# Tuning a nanobody against a probable zinc-binding protein

The target is a probable zinc-binding domain-containing protein from bacteria.

Target sequence: MESRFEPRVLICSECHEEFAFTVAAQQYFAERGYTEDPKRCKACHMRYKKSQRDQHHPEPVAQNSSDPE

Starting nanobody, numbered sequentially along the chain: QVQLVESGGGSVQAGGSLRLSCAASGSSIRDFLMGWYRQAPGKQRELVAAIDVYGKEKYADFVKGRFTISRDNAKNTVYLQMNSLKPEDTAVYYCKATRLSLYVPGELLHYWGQGTQVTVSS

Predicted complex (target, then binder):
């Protein structure tokens, strides 16, 4: 049976606000073999990723501002 | 377009139990993530529990096994079973329904109930 994704609403574990788990994001997860739902909304996920880089004292790099959504 | 009415609040002694109900009208809750929030005087409103359209439950850390959220789509109602109540659980409890808009991509629609008071005496 071919799976058909529907948009879903989840709760962010960081900010506790509702966020969309879009069909596009679900397709991305399926393609990479991810079976668990995202824990963080996009904003909190990006904030978490930045804090990990800052902990490791990374070289200053140009922020890739061309990935808006 | 969705109206939410909470009930079941009241006063209980510490260690007691209450069951809150959130009755929805105007639309079926089948397509909504349903949540309970609370606000004590002078504090920010905070998540207590949520249940998604597949029945997956999420709880705030302070709940730690004391509360259980459930949904009954046939009755268009969401419940919060509260056990082992503590004075710090005293707050107004709000029901919230959230869905994705069918018309504006990526937009979330939120609906709130009026709240029901829970008071836990020591």
């Amino acid at each position: 049976m071919e799976s058909r994704f529907e948009p879903r609403v989840l709760i962010c574990s960081e900010c506790h606000e509702e966020f969309a788990f879009t069909v596009a994001a679900q397709q991305y997860f399926a393609e990479r073999g991810y079976t668990e739902d995202p824990k963080r909304c996009k904003a909190c996920h990006m904030r978490y990723k930045k804090s990990q880089r800052d902990q490791h004292h990374p070289e200053p790099v140009a922020q890739n501002s061309s990935d808006p959504e | 377009q969705v109206q939410l009415v909470e009930s079941g609040g009241g006063s209980v002694q510490a260690g007691g139990s209450l069951r809150l109900s959130c009755a929805a009208s105007g639309s079926s809750i089948r397509d909504f993530l349903m949540g309970w929030y609370r606000q004590a005087p002078g504090k920010q409103r905070e998540l207590v529990a949520a249940i998604d359209v597949y029945g997956k439950e999420k709880y705030a850390d302070f709940v730690k096994g004391r509360f259980t959220i459930s949904r009954d789509n046939a009755k268009n109602t969401v419940y919060l079973q509260m056990n082992s109540l503590k004075p710090e659980d005293t707050a107004v409890y709000y029901c919230k329904a959230t869905r994705l808009s069918l018309y504006v991509p990526g937009e979330l629609l939120h609906y709130w109930g009026q709240g029901t008071q829970v008071t836990v005496s020591s």

Every structure and binding outcome here comes from a prediction model, not from measurement.

## Step 1: K58Y and L102K

The binder's K58, in CDR2, lies against target I11 and hydrogen-bonds to its backbone and to target S13. L102, in CDR3, has no lasting contact. Together, these swaps give an improved predicted affinity, and the variant becomes the running best.

Y58 keeps the I11 contact without the hydrogen bonds, K102 stays free, and binder L108 gains target V9. An aromatic ring may suit the greasy isoleucine, but neither swap is tested alone.

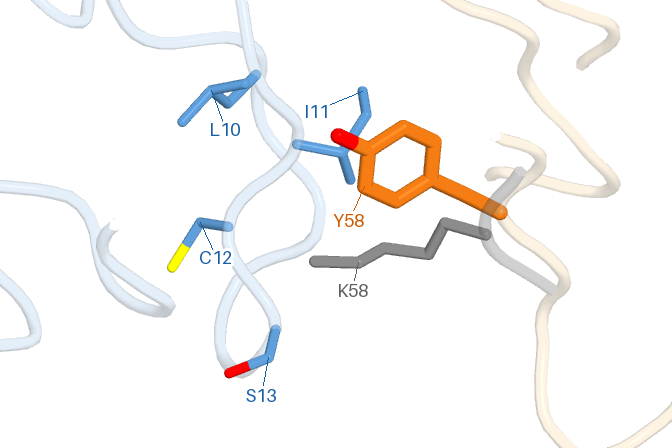
K58Y beside target L10, I11, C12 and S13, with the old side chain gray, the new one orange and target residues blue. Here and below, any dashes link polar atoms that lie close in one sampled model; the text follows the consensus of the predictions, so the two can differ.

## Step 2: L33G, Y54N, Y58M and T98I

L33, in CDR1, covers the target's V9, L10 and I11 strand. Y54 meets target R8, Y58 meets I11, and T98 meets E18. Predicted affinity drops sharply.

The model cannot place this variant reliably. Glycine strips away a hydrophobic side chain, and isoleucine puts a nonpolar one beside an acid; either could contribute.

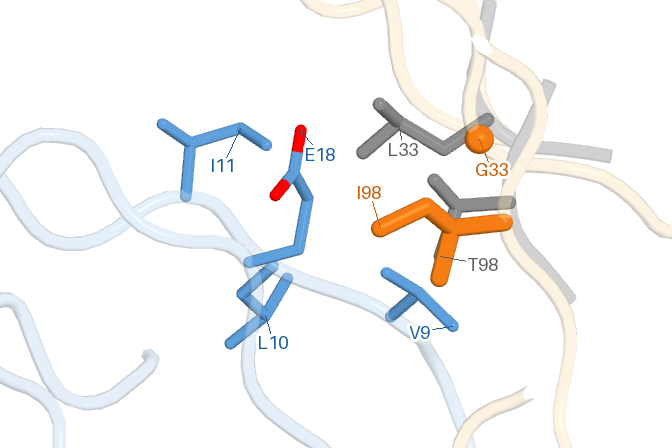
T98I and L33G with target V9, L10, I11 and E18.

## Step 3: L33H, Y54W, Y58W and G106L

L33, Y54 and Y58 line the target strand from R8 to I11, while G106 grazes target A20. After these swaps, the binder is predicted to bind far more loosely.

No dependable pose emerges. Every replacement is bulkier, so crowding is plausible.

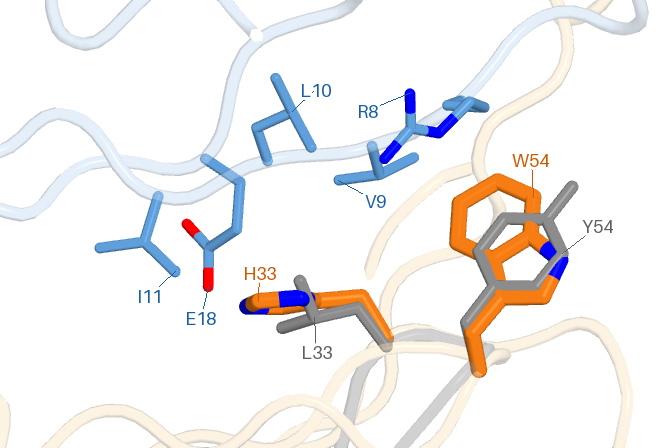
L33H and Y54W, laid onto the earlier design's pose, with target R8, V9, L10, I11 and E18.

## Step 4: K96T and L108V

In CDR3, K96 forms a salt bridge with target E18, and L108 rests on target V9, E18 and F19. The pair is expected to weaken binding greatly.

The docking becomes uncertain. Threonine cannot supply the positive charge, and valine has less reach than leucine, so both of the target's contacting strands may lose support.

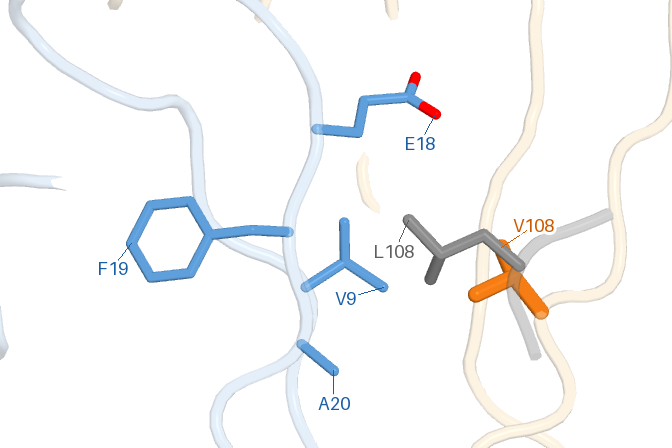
L108V with target V9, E18, F19 and A20.

## Step 5: L33Q, Y54Q, Y58I and R99L

L33 sits on target V9 through I11, Y54 on R8 and Y58 on I11, while R99 only brushes V9. Following these swaps, modelled binding is much reduced.

The model finds no convincing arrangement. A polar glutamine on the hydrophobic strand is one suspect among several.

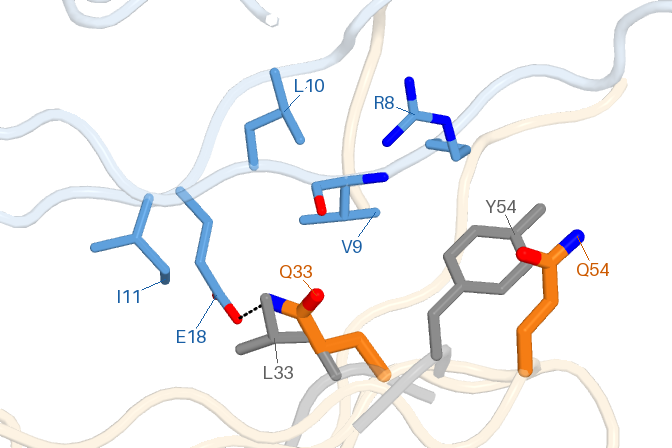
L33Q and Y54Q with target R8, V9, L10, I11 and E18.

## Step 6: Y54N and G106A

Y54 leans on target R8, and G106 skims target A20. These swaps are predicted to make the binder neither tighter nor looser, so the running best stays.

N54 only just reaches R8, and A106 lightly touches target A20 and T22. The ring at 54 appears dispensable, which points to the other swaps in step 2.

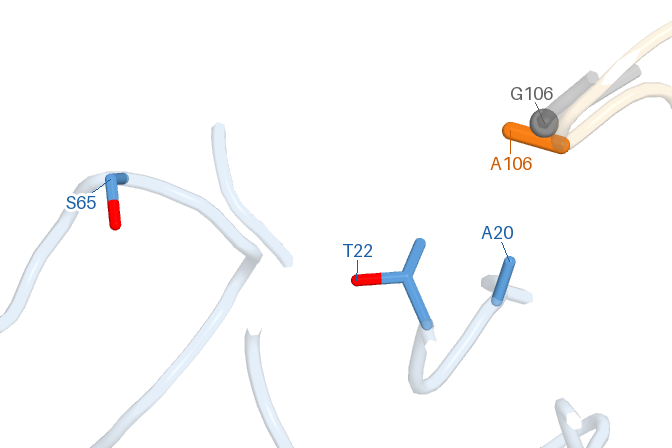
G106A with target A20, T22 and S65.

## Step 7: L33V, A50S, T98S and L100F

L33 and A50 both touch target I11, with L33 also covering V9 and L10. T98 meets target E18, and L100 spans target P7, R8, V9 and A20. Predicted affinity is severely compromised.

There is no trustworthy pose to inspect. The serines reduce hydrophobic surface and phenylalanine may be too large, but their effects cannot be separated.

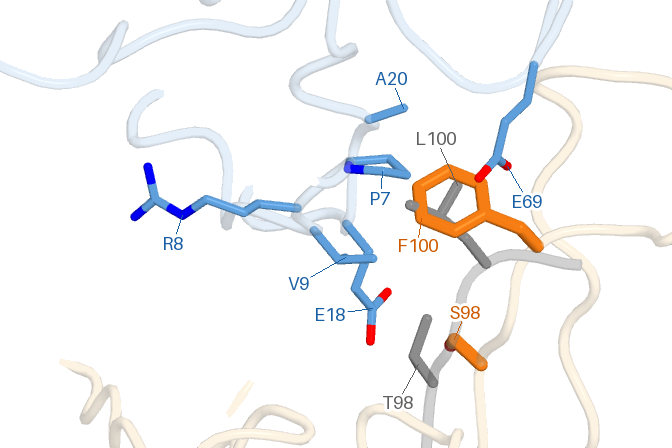
L100F and T98S with target P7, R8, V9, E18, A20 and E69.

## Step 8: Y54F and L108Q

Y54 contacts target R8, and L108 contacts target V9, E18 and F19. Computed affinity goes down steeply.

F54 keeps its R8 contact, whereas Q108 merely grazes target E18, F19 and A20. Binder H110 loses E18, though T98 gains V9. Since position 54 tolerated a bigger change in step 6, the likelier culprit is the polar amide replacing a well-seated leucine.

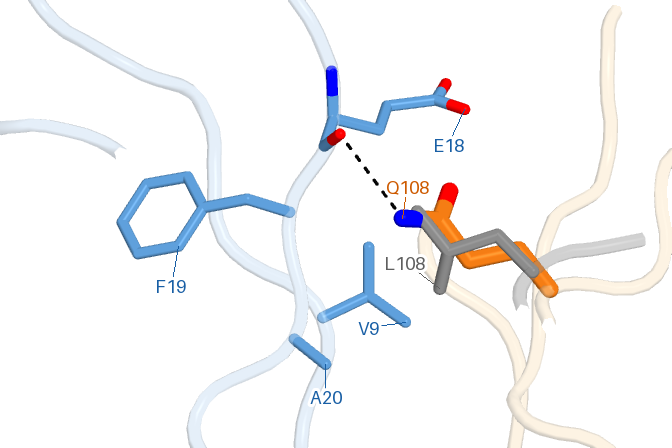
L108Q with target V9, E18, F19 and A20.

## Step 9: Y54R and Y58K

The two CDR2 tyrosines touch target R8 and I11, respectively. After the swaps, the binder is predicted to bind about as before, and neither is kept.

K58 recovers its hydrogen bonds to target S13 and the I11 backbone, and binder V53 reaches R8. But R54 puts a positive charge against target R8, and binder D52 sits near the likewise negative target D37. Gains and repulsions may cancel.

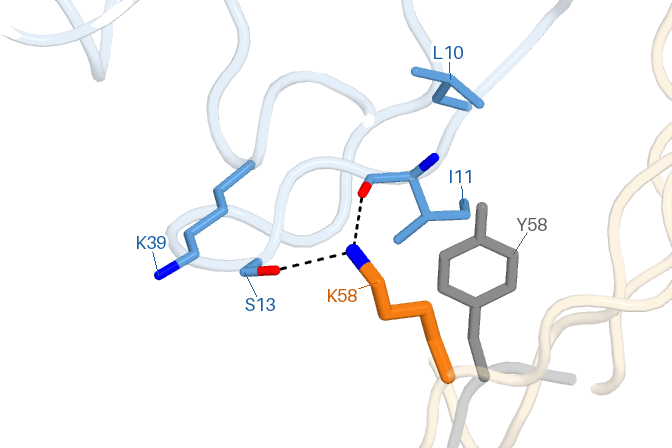
Y58K with target L10, I11, S13 and K39.

## Step 10: K96R and H110N

Both K96 and H110 lie against target E18, the lysine through a salt bridge. These swaps are expected to weaken binding substantially.

R96 bridges to target E17 as well as E18, and T98 gains target V9, while N110 hardly reaches E18. The contacts do not readily explain so large a loss; an added salt bridge is no guarantee.

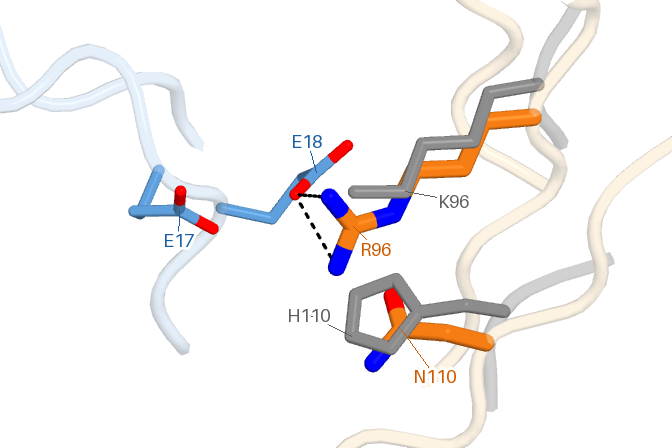
K96R and H110N with target E17 and E18.

## Step 11: L33I and D52S

L33 covers target V9, L10 and I11, and D52 brushes V9. Following the swaps, predicted binding is reduced.

I33 holds V9 and I11 but loses L10, and S52 makes no persistent contact. Isoleucine branches closer to the backbone and may fit this strand less well, though D52S could also matter.

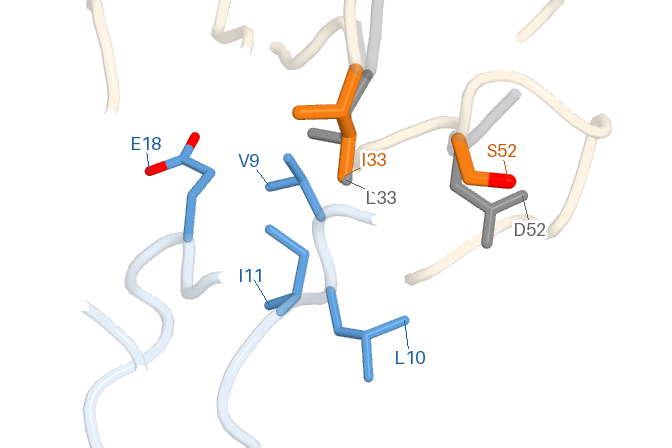
L33I and D52S with target V9, L10, I11 and E18.

## Step 12: L33Y, Y58R, G106S and L108P

L33 and Y58 meet the target strand carrying I11, G106 skims target A20, and L108 lies over target V9, E18 and F19. The combination is expected to make a far looser binder than the running best.

The model settles on no reliable complex. Tyrosine may crowd the strand, while proline removes the leucine's reach and constrains CDR3.

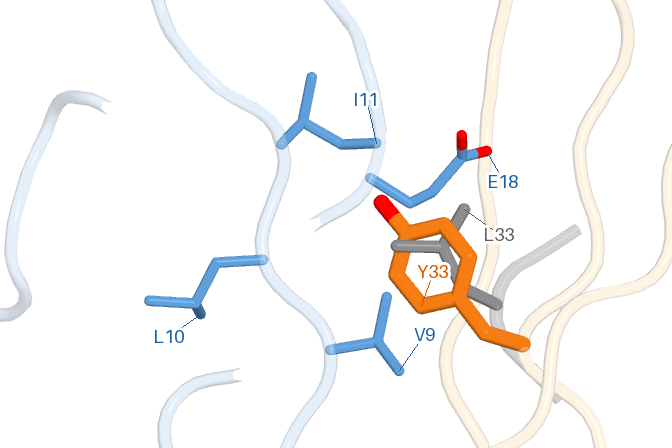
L33Y with target V9, L10, I11 and E18.

## Step 13: Y54N and L100A

Y54 touches target R8, and L100 spreads across target P7, R8, V9 and A20. The swaps give an improved predicted affinity, and this becomes the running best.

A100 retains only P7, and N54 grazes R8. Binder V53, T98 and L108 gain target R8, V9 and A20, respectively, while binder L47 loses H16 and H110 loses E18. Trimming the leucine may let its neighbors settle closer. Y54N made no evident difference in step 6, which hints at L100A without isolating it.

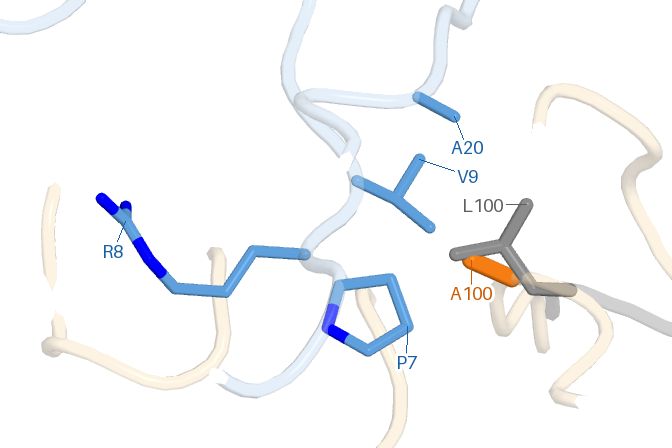
L100A with target P7, R8, V9 and A20.

## Step 14: D31Y and K56R

Neither D31 in CDR1 nor K56 in CDR2 holds a steady contact in the running best. Computed affinity stays about level, so the swaps are set aside.

Y31 remains unengaged, and R56 only comes near the like-charged target K39. In this pose, neither seems to have a useful partner.

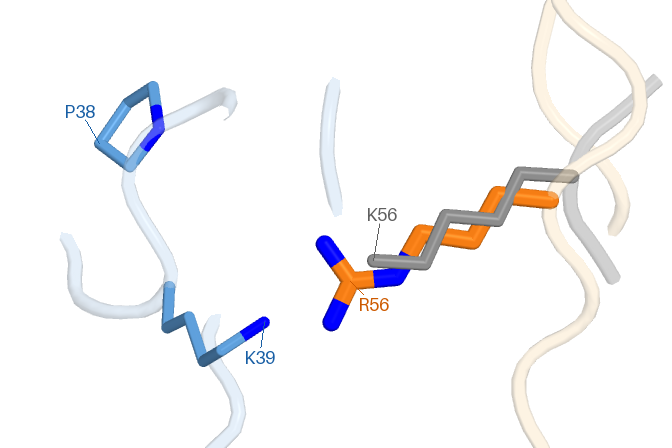
K56R with target P38 and K39.

## Step 15: D31Y, L33A, V53S and K56R

D31 and K56 are unengaged, L33 covers target V9 through I11, and V53 touches target R8. After these swaps, the binder is predicted to bind more tightly, giving a new running best.

The pose shifts. Y31 lies against target E6 and R8, and both Y31 and S53 make backbone-to-backbone hydrogen bonds with target V9. A33 touches V9 and E18. D52 rests on target L10 and I11 and, like R56, hydrogen-bonds to the I11 backbone. Binder Y37 loses its hydrogen bond to E18, and A50 and Y58 leave I11.

D31Y and K56R achieved little in step 14, so L33A, V53S or both appear necessary. Smaller side chains may let the loops approach the strand's backbone.

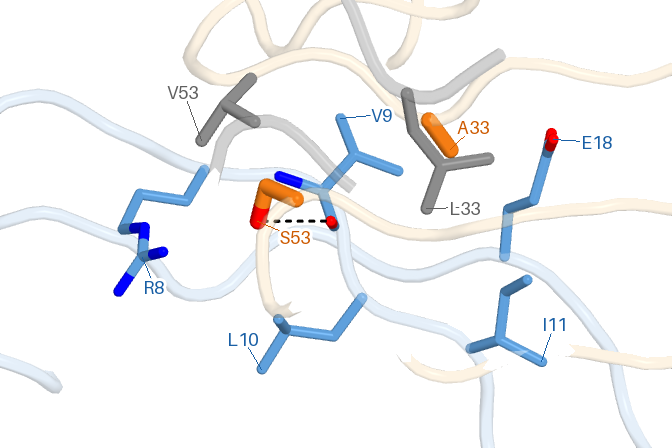
L33A and V53S with target R8, V9, L10, I11 and E18.

## Step 16: A33T and D52E

A33 touches target V9 and E18, while D52 lies along target L10 and I11, bonding to the latter's backbone. These swaps are expected to weaken binding and are not kept.

T33 hydrogen-bonds to the V9 backbone, and E52 keeps the I11 bond but approaches the negative target D37. Y31 loses E6, R8 and its V9 bond, although A50 and Y58 regain I11 and K96 lies closer against E18. The added bulk may partly undo the shifted fit.

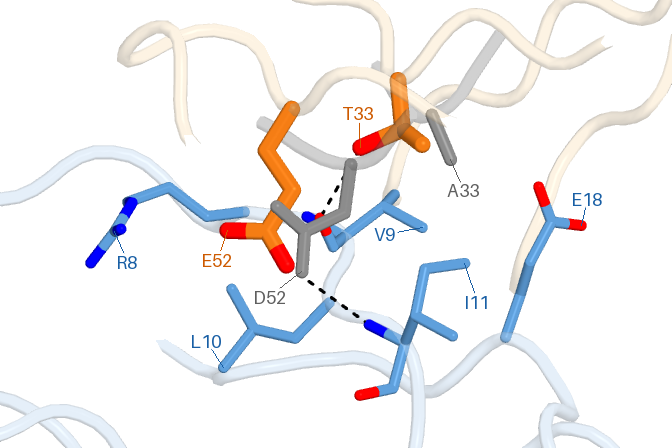
D52E and A33T with target R8, V9, L10, I11 and E18.

## What this target wants

The best design comes from step 15 and carries D31Y, L33A, V53S, Y54N, K56R, K58Y, L100A and L102K. Its modelled interface is confident, and it is predicted to bind far better than the start.

Final sequence: QVQLVESGGGSVQAGGSLRLSCAASGSSIRYFAMGWYRQAPGKQRELVAAIDSNGREYYADFVKGRFTISRDNAKNTVYLQMNSLKPEDTAVYYCKATRASKYVPGELLHYWGQGTQVTVSS

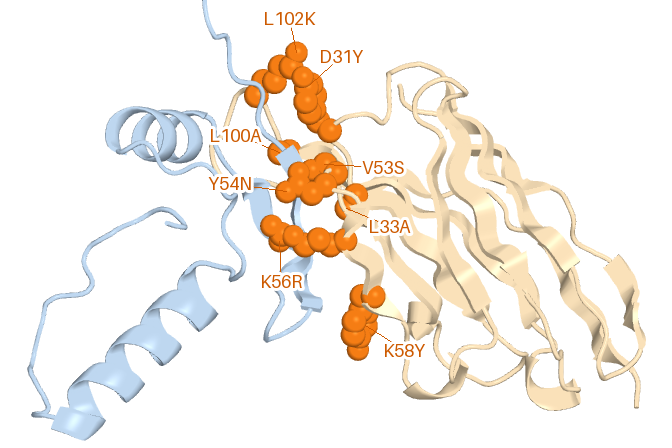
The final complex, with the target pale blue, the binder pale orange and side chains that differ from the start as orange spheres.

The predictions favor close backbone contact with the target's V9 to I11 strand, through binder Y31, D52, S53 and R56. In this pose, that goes with a small alanine at 33, serine at 53 and a short acid at 52. Position 54 is fairly tolerant, and its final asparagine hydrogen-bonds to target R8 and D37. Y58 ends up against target H16.

In CDR3, they favor lysine at 96 and threonine at 98 to engage target E18, and a hydrophobic leucine at 108 across target V9, E18, F19 and A20. A small A100 sits by target P7, and K102 forms a salt bridge with target E6.

The predictions argue against bulk at 33, enlarging 33 and 52 together, replacing L108, or disturbing the residues around target E18. These lessons come from combined swaps, so the evidence for any single position remains indirect.